# Substitutions in an antibody Fv against an iron-sulfur cluster assembly protein

Our target is an iron-sulfur cluster assembly protein from Desmospora.

Target sequence: MEVIIEPNTHQRLMECRPTTDAALRLAALHEGCGCGATLLYEMNWDLPQPDDLRQEVGSITVVVDRESALYFDSTLQVEHLPDANGFSLKSANQIYLSNTAL

Starting Fv, each chain numbered sequentially (H: heavy, L: light; target residues unprefixed): VH: EVQLLESGGGLVQPGGSLRLSCAASGFTFNNVLMSWVRQAPGKGLELVSDIWIFGSNPATYYSDSVKDRFTISRDDSKNTLYLQMNSLRAEDTAVYYCTVQGKIDKQYWGQGTLVTVSS VL: DIQLTQSPSSLSASVGDRVTITCRASQSLEHKGGYSLHWYQQKPGKAPKLLIYRASSLQSGVPSRFSGSGSGTDFTLTISSLQPEDFATYYCQHFSNKSFTFGGGTKVEIK

A model of the two together, with the target as the first chain:
């Protein structure tokens, strides 16, 4: 899985990052039960864990747990949305988060 | 359609070496997990090794039974997964399957290649 | 490490019977509200085939007579009306940051 962050978005992430140790965590969460279960996606600052899959995108560390990794497409884009004051997470096939505050 | 074709199995003496190959077709390198799973005759399934694809930082895993004797690798230019097996033992006798996991509901298996370790 | 124990190790049943196979984990498989427990069917001489993922989600192309349920440490695969083509060995499998393991298998034989 590859995470793409354009230079302008990267700069905005650096400005939002709460500490130098914080990584950008991608996660898939399960809501509901049985036939009604749905996936919710999350992008937040978090401390890296020992078993995380991890990549460096410039000065931003991106982390994902191995179970969550199987719910994302292989190429992801993080984009800053200046007008919405938030960020999106998407692939060519799916919007995981249309606008989330960081 | 994704197809996985294992090769390189055969008869080998204890202490010998083999290299298994898994050639992928109809497959793109957008998957996150590639694995070798083996099944000894009349036995269950056992993970041998896997490799995770995360940017430029691949992560590998080996079961304790093969650690330090087997090496998993890939060649993206050839769309091929490898398993180098050294210091082979009789208990390594099994059918070896190649698997590829994209998203949780997109899983592909090869037909397997037989490795027999016998004097 | 997480261990998976399947029960029974084998069973014999007639066409039309309801068959239940269990998988017990040595510790809870809960992760972010879900369970990464999967069920496979393997017919003789063939590679395993995914039936159920995330404990209860039916894989595309799998007949609706197969269902999965469970939570925590205890999981069940059910075949509501056994068919002749269901003669196979069934495996549960767990996948996590700390563990990638298969159960010992359950062989289903048709009487």
């Amino acid at each position: 899985m590859e995470v793409i962050i354009e230079p302008n978005t990267h700069q905005r992430l650096m400005e939002c990052r709460p500490t130098t140790d914080a990584a950008l965590r991608l996660a898939a969460l399960h809501e509901g039960c049985g036939c009604g279960a749905t996936l919710l996606y999350e992008m937040n600052w978090d401390l890296p864990q020992p078993d995380d899959l991890r990549q460096e995108v410039g000065s931003i560390t991106v982390v994902v747990d191995r179970e969550s990794a199987l719910y994302f497409d292989s190429t992801l884009q993080v984009e800053h949305l200046p007008d919405a004051n938030g960020f999106s997470l998407k692939s060519a096939n799916q919007i995981y988060l249309s606008n989330t505050a960081l | 359609e994704v197809q996985l074709l294992e090769s390189g199995g055969g008869l080998v003496q204890p202490g010998g070496s083999l290299r298994l190959s898994c050639a992928a077709s109809g497959f793109t390198f957008n998957n996150v997990l590639m694995s070798w799973v083996r099944q000894a005759p009349g036995k269950g399934l056992e993970l041998v090794s896997d490799i995770w694809i995360f940017g430029s930082n691949p992560a590998t895993y080996y079961s304790d039974s093969v650690k330090d004797r087997f090496t998993i690798s890939r060649d993206d230019s050839k769309n091929t997964l490898y398993l180098q097996m050294n210091s082979l033992r009789a208990e390594d006798t099994a059918v070896y399957y190649c698997t590829v996991q994209g998203k949780i509901d997109k899983q592909y298996w090869g037909q397997g290649t037989l490795v027999t370790v016998s004097s | 490490d997480i261990q998976l124990t399947q029960s029974p190790s084998s069973l014999s049943a007639s066409v039309g019977d309801r068959v239940t196979i269990t998988c017990r984990a040595s510790q809870s498989l809960e992760h972010k509200g879900g369970y990464s427990l999967h069920w496979y069917q393997q017919k003789p001489g063939k590679a395993p085939k995914l039936l159920i993922y995330r404990a209860s989600s039916l894989q595309s192309g799998v007949p609706s007579r197969f269902s999965g349920s469970g939570s925590g440490t205890d999981f069940t695969l059910t075949i509501s009306s056994l068919q002749p083509e269901d003669f196979a060995t069934y495996y549960c499998q767990h996948f996590s940051n700390k563990s990638f393991t298969f159960g010992g298998g359950t062989k289903v034989e048709i009487k």

All structures and binding outcomes here are predictions from modeling, not measurements.

## Trial 1: H:F54->L / H:N57->I / L:K32->E

This variant is predicted to engage the target less strongly than the starting design. In CDR-H2, leucine keeps M1 and L53 but leaves V64, and isoleucine cannot make asparagine's hydrogen bond to the R54 backbone. In CDR-L1, glutamate loses lysine's packing on A27 and L29 and its backbone bond with H30. The start remains our working design.

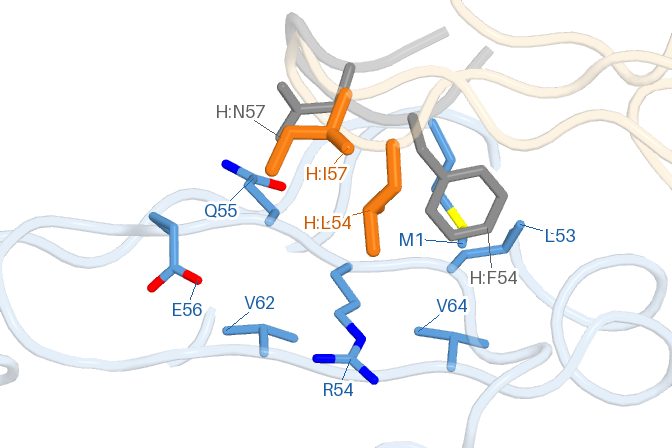
H:F54->L and H:N57->I near M1, L53, R54 and V64, with old side chains gray, new ones orange and target residues blue. The close-ups each come from a single predicted structure, whose polar contacts are dashed; the discussion ignores those that don't recur across predictions.

## Trial 2: H:I104->L / L:K32->N / L:G33->S / L:S96->H

Together, these make for a much worse predicted binder. Beforehand, H:I104 in CDR-H3 packs on L70 and Y71, L:K32 and, faintly, L:G33 meet H30, and L:S96 in CDR-L3 touches E67. The variant has no reliable modeled placement, so we cannot trace the cause.

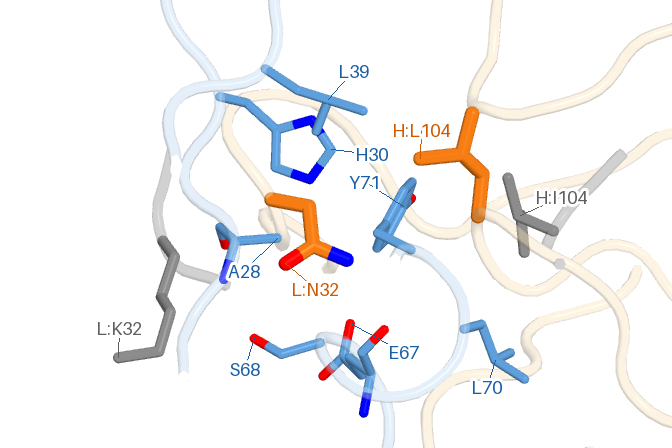
L:K32->N and H:I104->L near H30, L70 and Y71, with the variant laid onto the earlier pose.

## Trial 3: H:I104->L / L:H31->Y / L:K32->Y

With these substitutions, the modeled hold on the target loosens sharply. Tyrosines replace both the lysine and the CDR-L1 histidine that hydrogen-bonds to D65. The pose is again too uncertain to interpret, and we stay with the start.

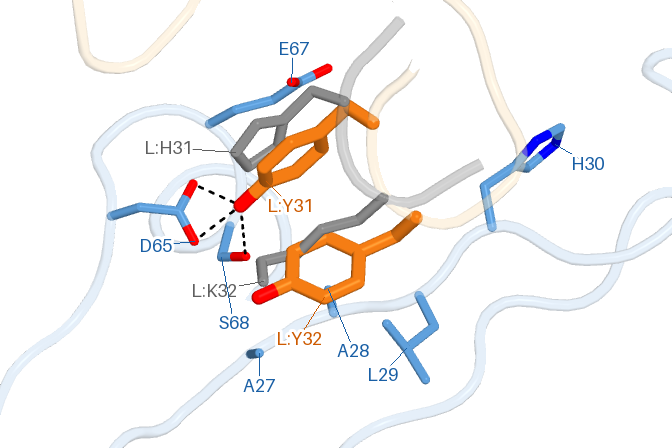
L:K32->Y and L:H31->Y near L29, H30, D65 and E67.

## Trial 4: L:K32->R

When we introduce this alone, predicted binding improves. Arginine keeps the A27 packing and H30 backbone bond, and adds a salt bridge to D65. That bridge probably outweighs the repulsion from nearby R25. This becomes the working design.

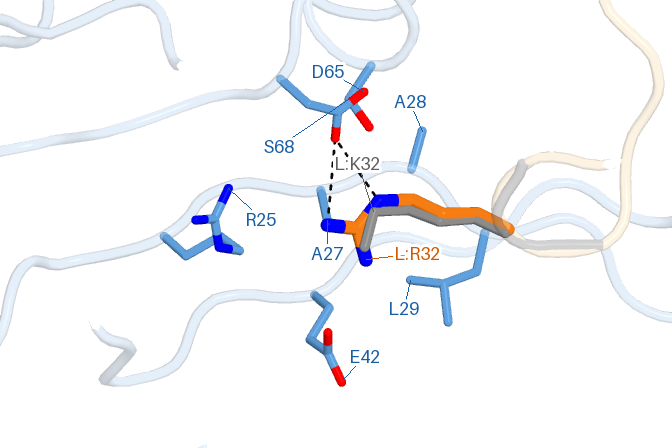
L:K32->R among R25, A27, E42 and D65.

## Trial 5: H:A59->P / H:I104->Y / L:S56->I

Our model suggests that this set greatly hinders recognition. Proline in CDR-H2 gains packing on L53, and isoleucine in CDR-L2 on G34. But tyrosine retains only Y71, giving up both packing and a backbone bond with L70, which may be the costly part. We set it aside.

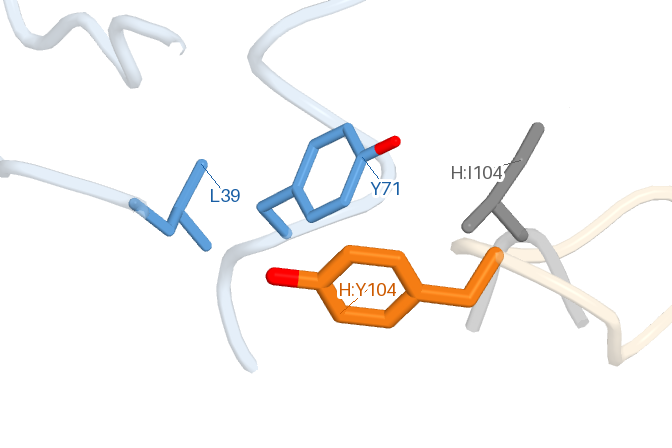
H:I104->Y near L39 and Y71, with the old binder laid onto the new pose.

## Trial 6: H:W52->M / H:G102->A / H:I104->W

This combination strengthens predicted binding. In CDR-H2, methionine keeps L53 and L70 but releases R66, which now pairs with H:D50. In CDR-H3, alanine only grazes L70, as glycine did. Tryptophan preserves the L70 and Y71 contacts, and its larger ring also packs on E67 and hydrogen-bonds to that residue's backbone. We cannot divide the credit, and all three go forward.

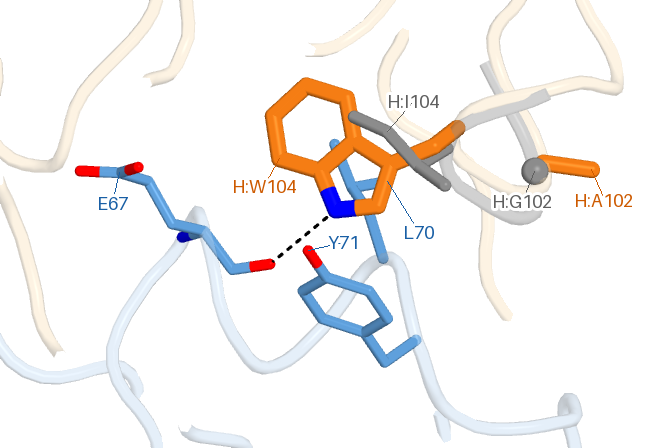
H:I104->W and H:G102->A beside E67, L70 and Y71.

## Trial 7: H:W104->P

The proline variant is expected to bind less strongly than the working design. It still packs on L70 and Y71, but loses E67 and the L70 backbone bond. Proline has neither a large ring nor an NH to donate, which plausibly explains the decline. Tryptophan stays.

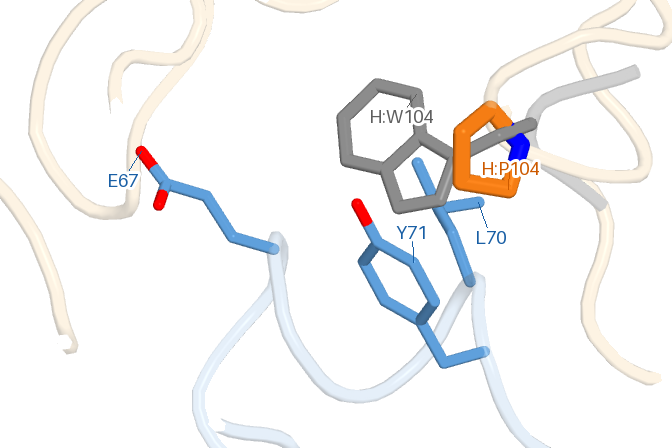
H:W104->P beside E67, L70 and Y71.

## Trial 8: L:H31->K

Here we get a much worse predicted binder. Lysine forms a salt bridge with E67 but abandons histidine's hydrogen bond and packing with D65, and heavy-chain contacts with L53 and V3 disappear too. Positive charge alone seems insufficient at this acidic patch; a ring may fit better.

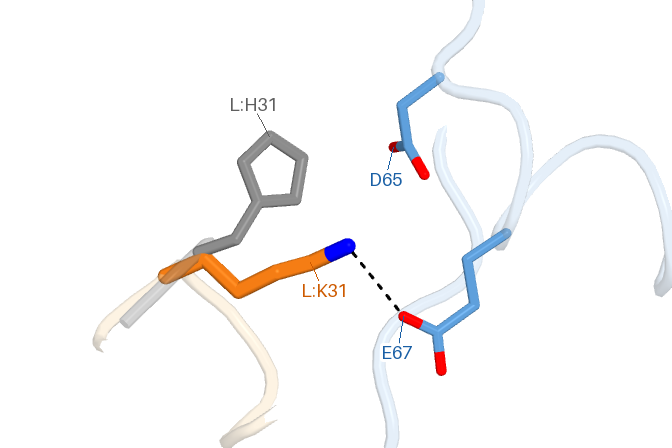
L:H31->K near D65 and E67, with the old binder laid onto the new pose.

## Trial 9: H:Q101->V / H:K103->F / H:W104->M / L:R32->M

The computed grip loosens greatly. In CDR-H3, valine still touches L70, phenylalanine trades the D73 salt bridge for packing on Y71 and F72, and methionine loses E67. The light-chain methionine cannot bridge to D65. Lost charge pairing is a likely contributor, and we keep the working design.

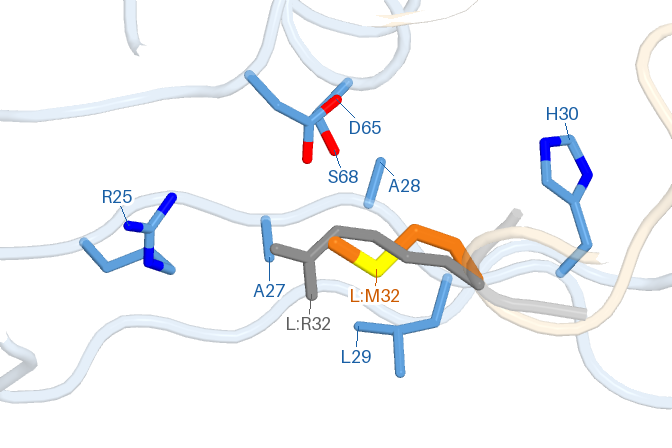
L:R32->M near R25, L29, H30 and D65.

## Trial 10: H:F54->L / L:H31->F / L:K98->T

With this set introduced, predicted binding improves. Leucine covers less of the target than phenylalanine but retains M1, L53 and V64. The new CDR-L1 ring packs on D65 and E67 without a hydrogen bond, and threonine in CDR-L3 touches D51 without lysine's salt bridge. These contacts do not explain the gain, though leucine, also present in trial 1, is evidently tolerable here. All three go forward.

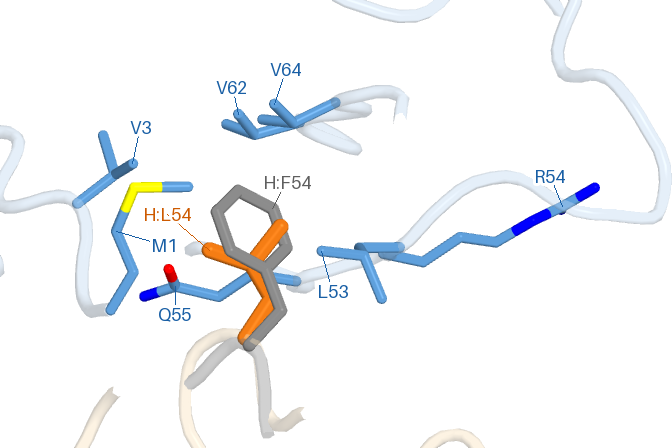
H:F54->L among M1, V3, L53 and V64.

## Trial 11: H:K106->L / L:R32->Y / L:G34->S

The model suggests that these severely hinder recognition. The CDR-H3 position makes no lasting contact either way. Serine in CDR-L1 adds hydrogen bonds to H30 and E67, but tyrosine keeps only L29, losing the D65 bridge and H30 backbone bond. Arginine's removal is a plausible cause, and the set is dropped.

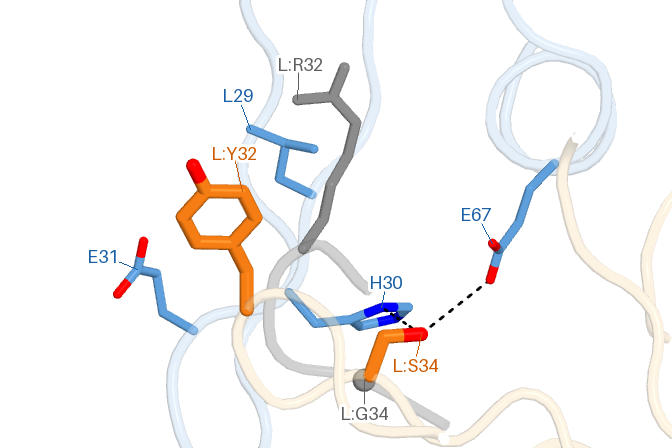
L:R32->Y and L:G34->S near L29, H30 and E67, with the old binder laid onto the new pose.

## Trial 12: H:N30->S

This substitution weakens predicted binding. Both small polar residues merely brush M1 and S74 from CDR-H1, so the contacts offer no explanation. The working design stands.

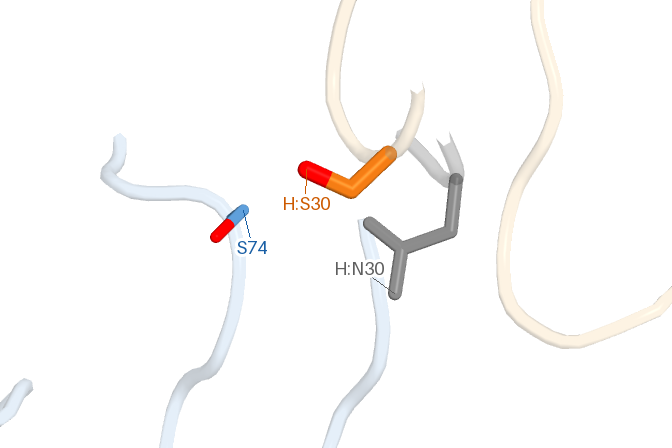
H:N30->S near S74.

## Trial 13: H:Q101->I

This variant is predicted to engage the target less strongly. Isoleucine packs on L70 as glutamine does, but H:W104 loses its backbone bond with L70. The branched side chain may disturb the loop's fit, and we retain glutamine.

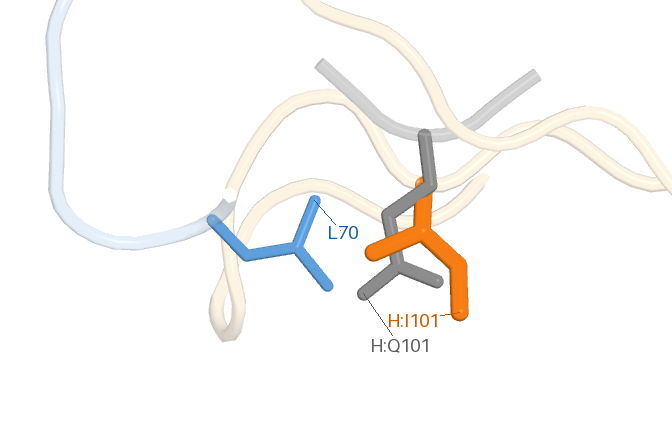
H:Q101->I beside L70.

## Trial 14: H:N30->S / H:N31->P / H:I53->V / L:F31->H

These make for a better predicted binder. Histidine regains its hydrogen bond to D65, and valine in CDR-H2 keeps the backbone bond with M1. In CDR-H1, proline gives up M1 and S74, while H:V32 and H:L33 pick up M1 and L70. Serine, unfavorable alone, still only brushes M1, so its effect may be outweighed or depend on its neighbors. We adopt all four.

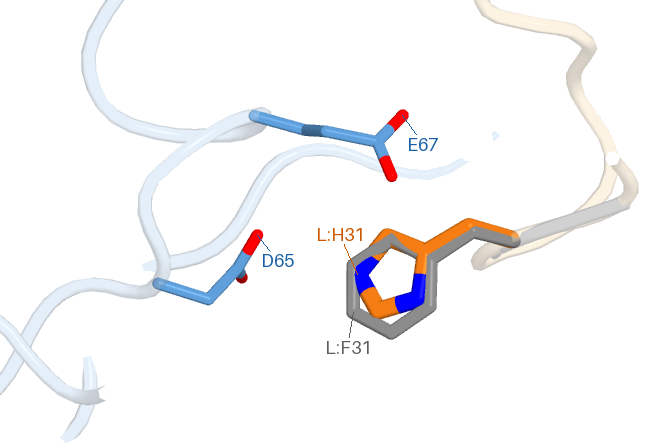
L:F31->H beside D65 and E67.

## Trial 15: L:G34->L / L:S96->Y / L:T98->V

The modeled hold loosens. Leucine adds packing on H30 and Y71, and valine on D51, but tyrosine loses serine's backbone bond to R66. L:H31 also loses D65, and L:R54 its salt bridge with E67. The added bulk may displace these polar contacts, and we do not keep it.

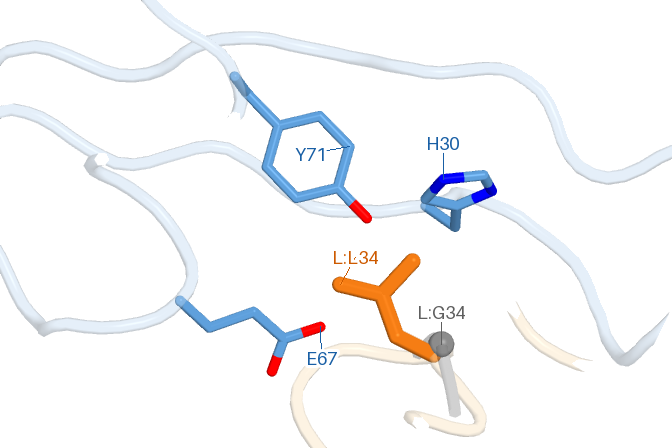
L:G34->L near H30, E67 and Y71.

## The overall best design

The trial 14 design, built on trials 4, 6 and 10, is predicted to bind far better than the start, with a confidently modeled interface.

Final sequence: VH: EVQLLESGGGLVQPGGSLRLSCAASGFTFSPVLMSWVRQAPGKGLELVSDIMVLGSNPATYYSDSVKDRFTISRDDSKNTLYLQMNSLRAEDTAVYYCTVQAKWDKQYWGQGTLVTVSS VL: DIQLTQSPSSLSASVGDRVTITCRASQSLEHRGGYSLHWYQQKPGKAPKLLIYRASSLQSGVPSRFSGSGSGTDFTLTISSLQPEDFATYYCQHFSNTSFTFGGGTKVEIK

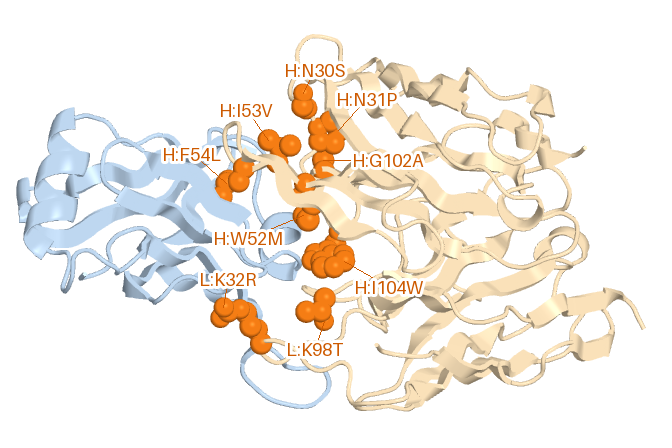
The final complex, with the target pale blue, the binder pale orange and side chains that differ from the start as orange spheres.

## What this target wants

Around D65 and E67, the predictions favor arginine at L:32, bridging to D65 and E42, and a ring at L:31, with histidine adding a hydrogen bond. On the helix carrying L70 and Y71, they favor tryptophan at H:104 with its backbone bond intact, and glutamine over isoleucine at H:101.

The best design also covers M1, L53 and V64 with the hydrophobic H:M52 and H:L54, while the CDR-H2 backbone hydrogen-bonds to M1. Salt bridges join H:D50 to R66, H:K103 to D73 and L:R54 to E67, though none is tested alone.

The predictions disfavor lysine at L:31, proline at H:104 and, on evidence from combined substitutions only, loss of positive charge at L:32. Above all, they caution against buying extra packing at the expense of the bonds to D65 and the L70 backbone.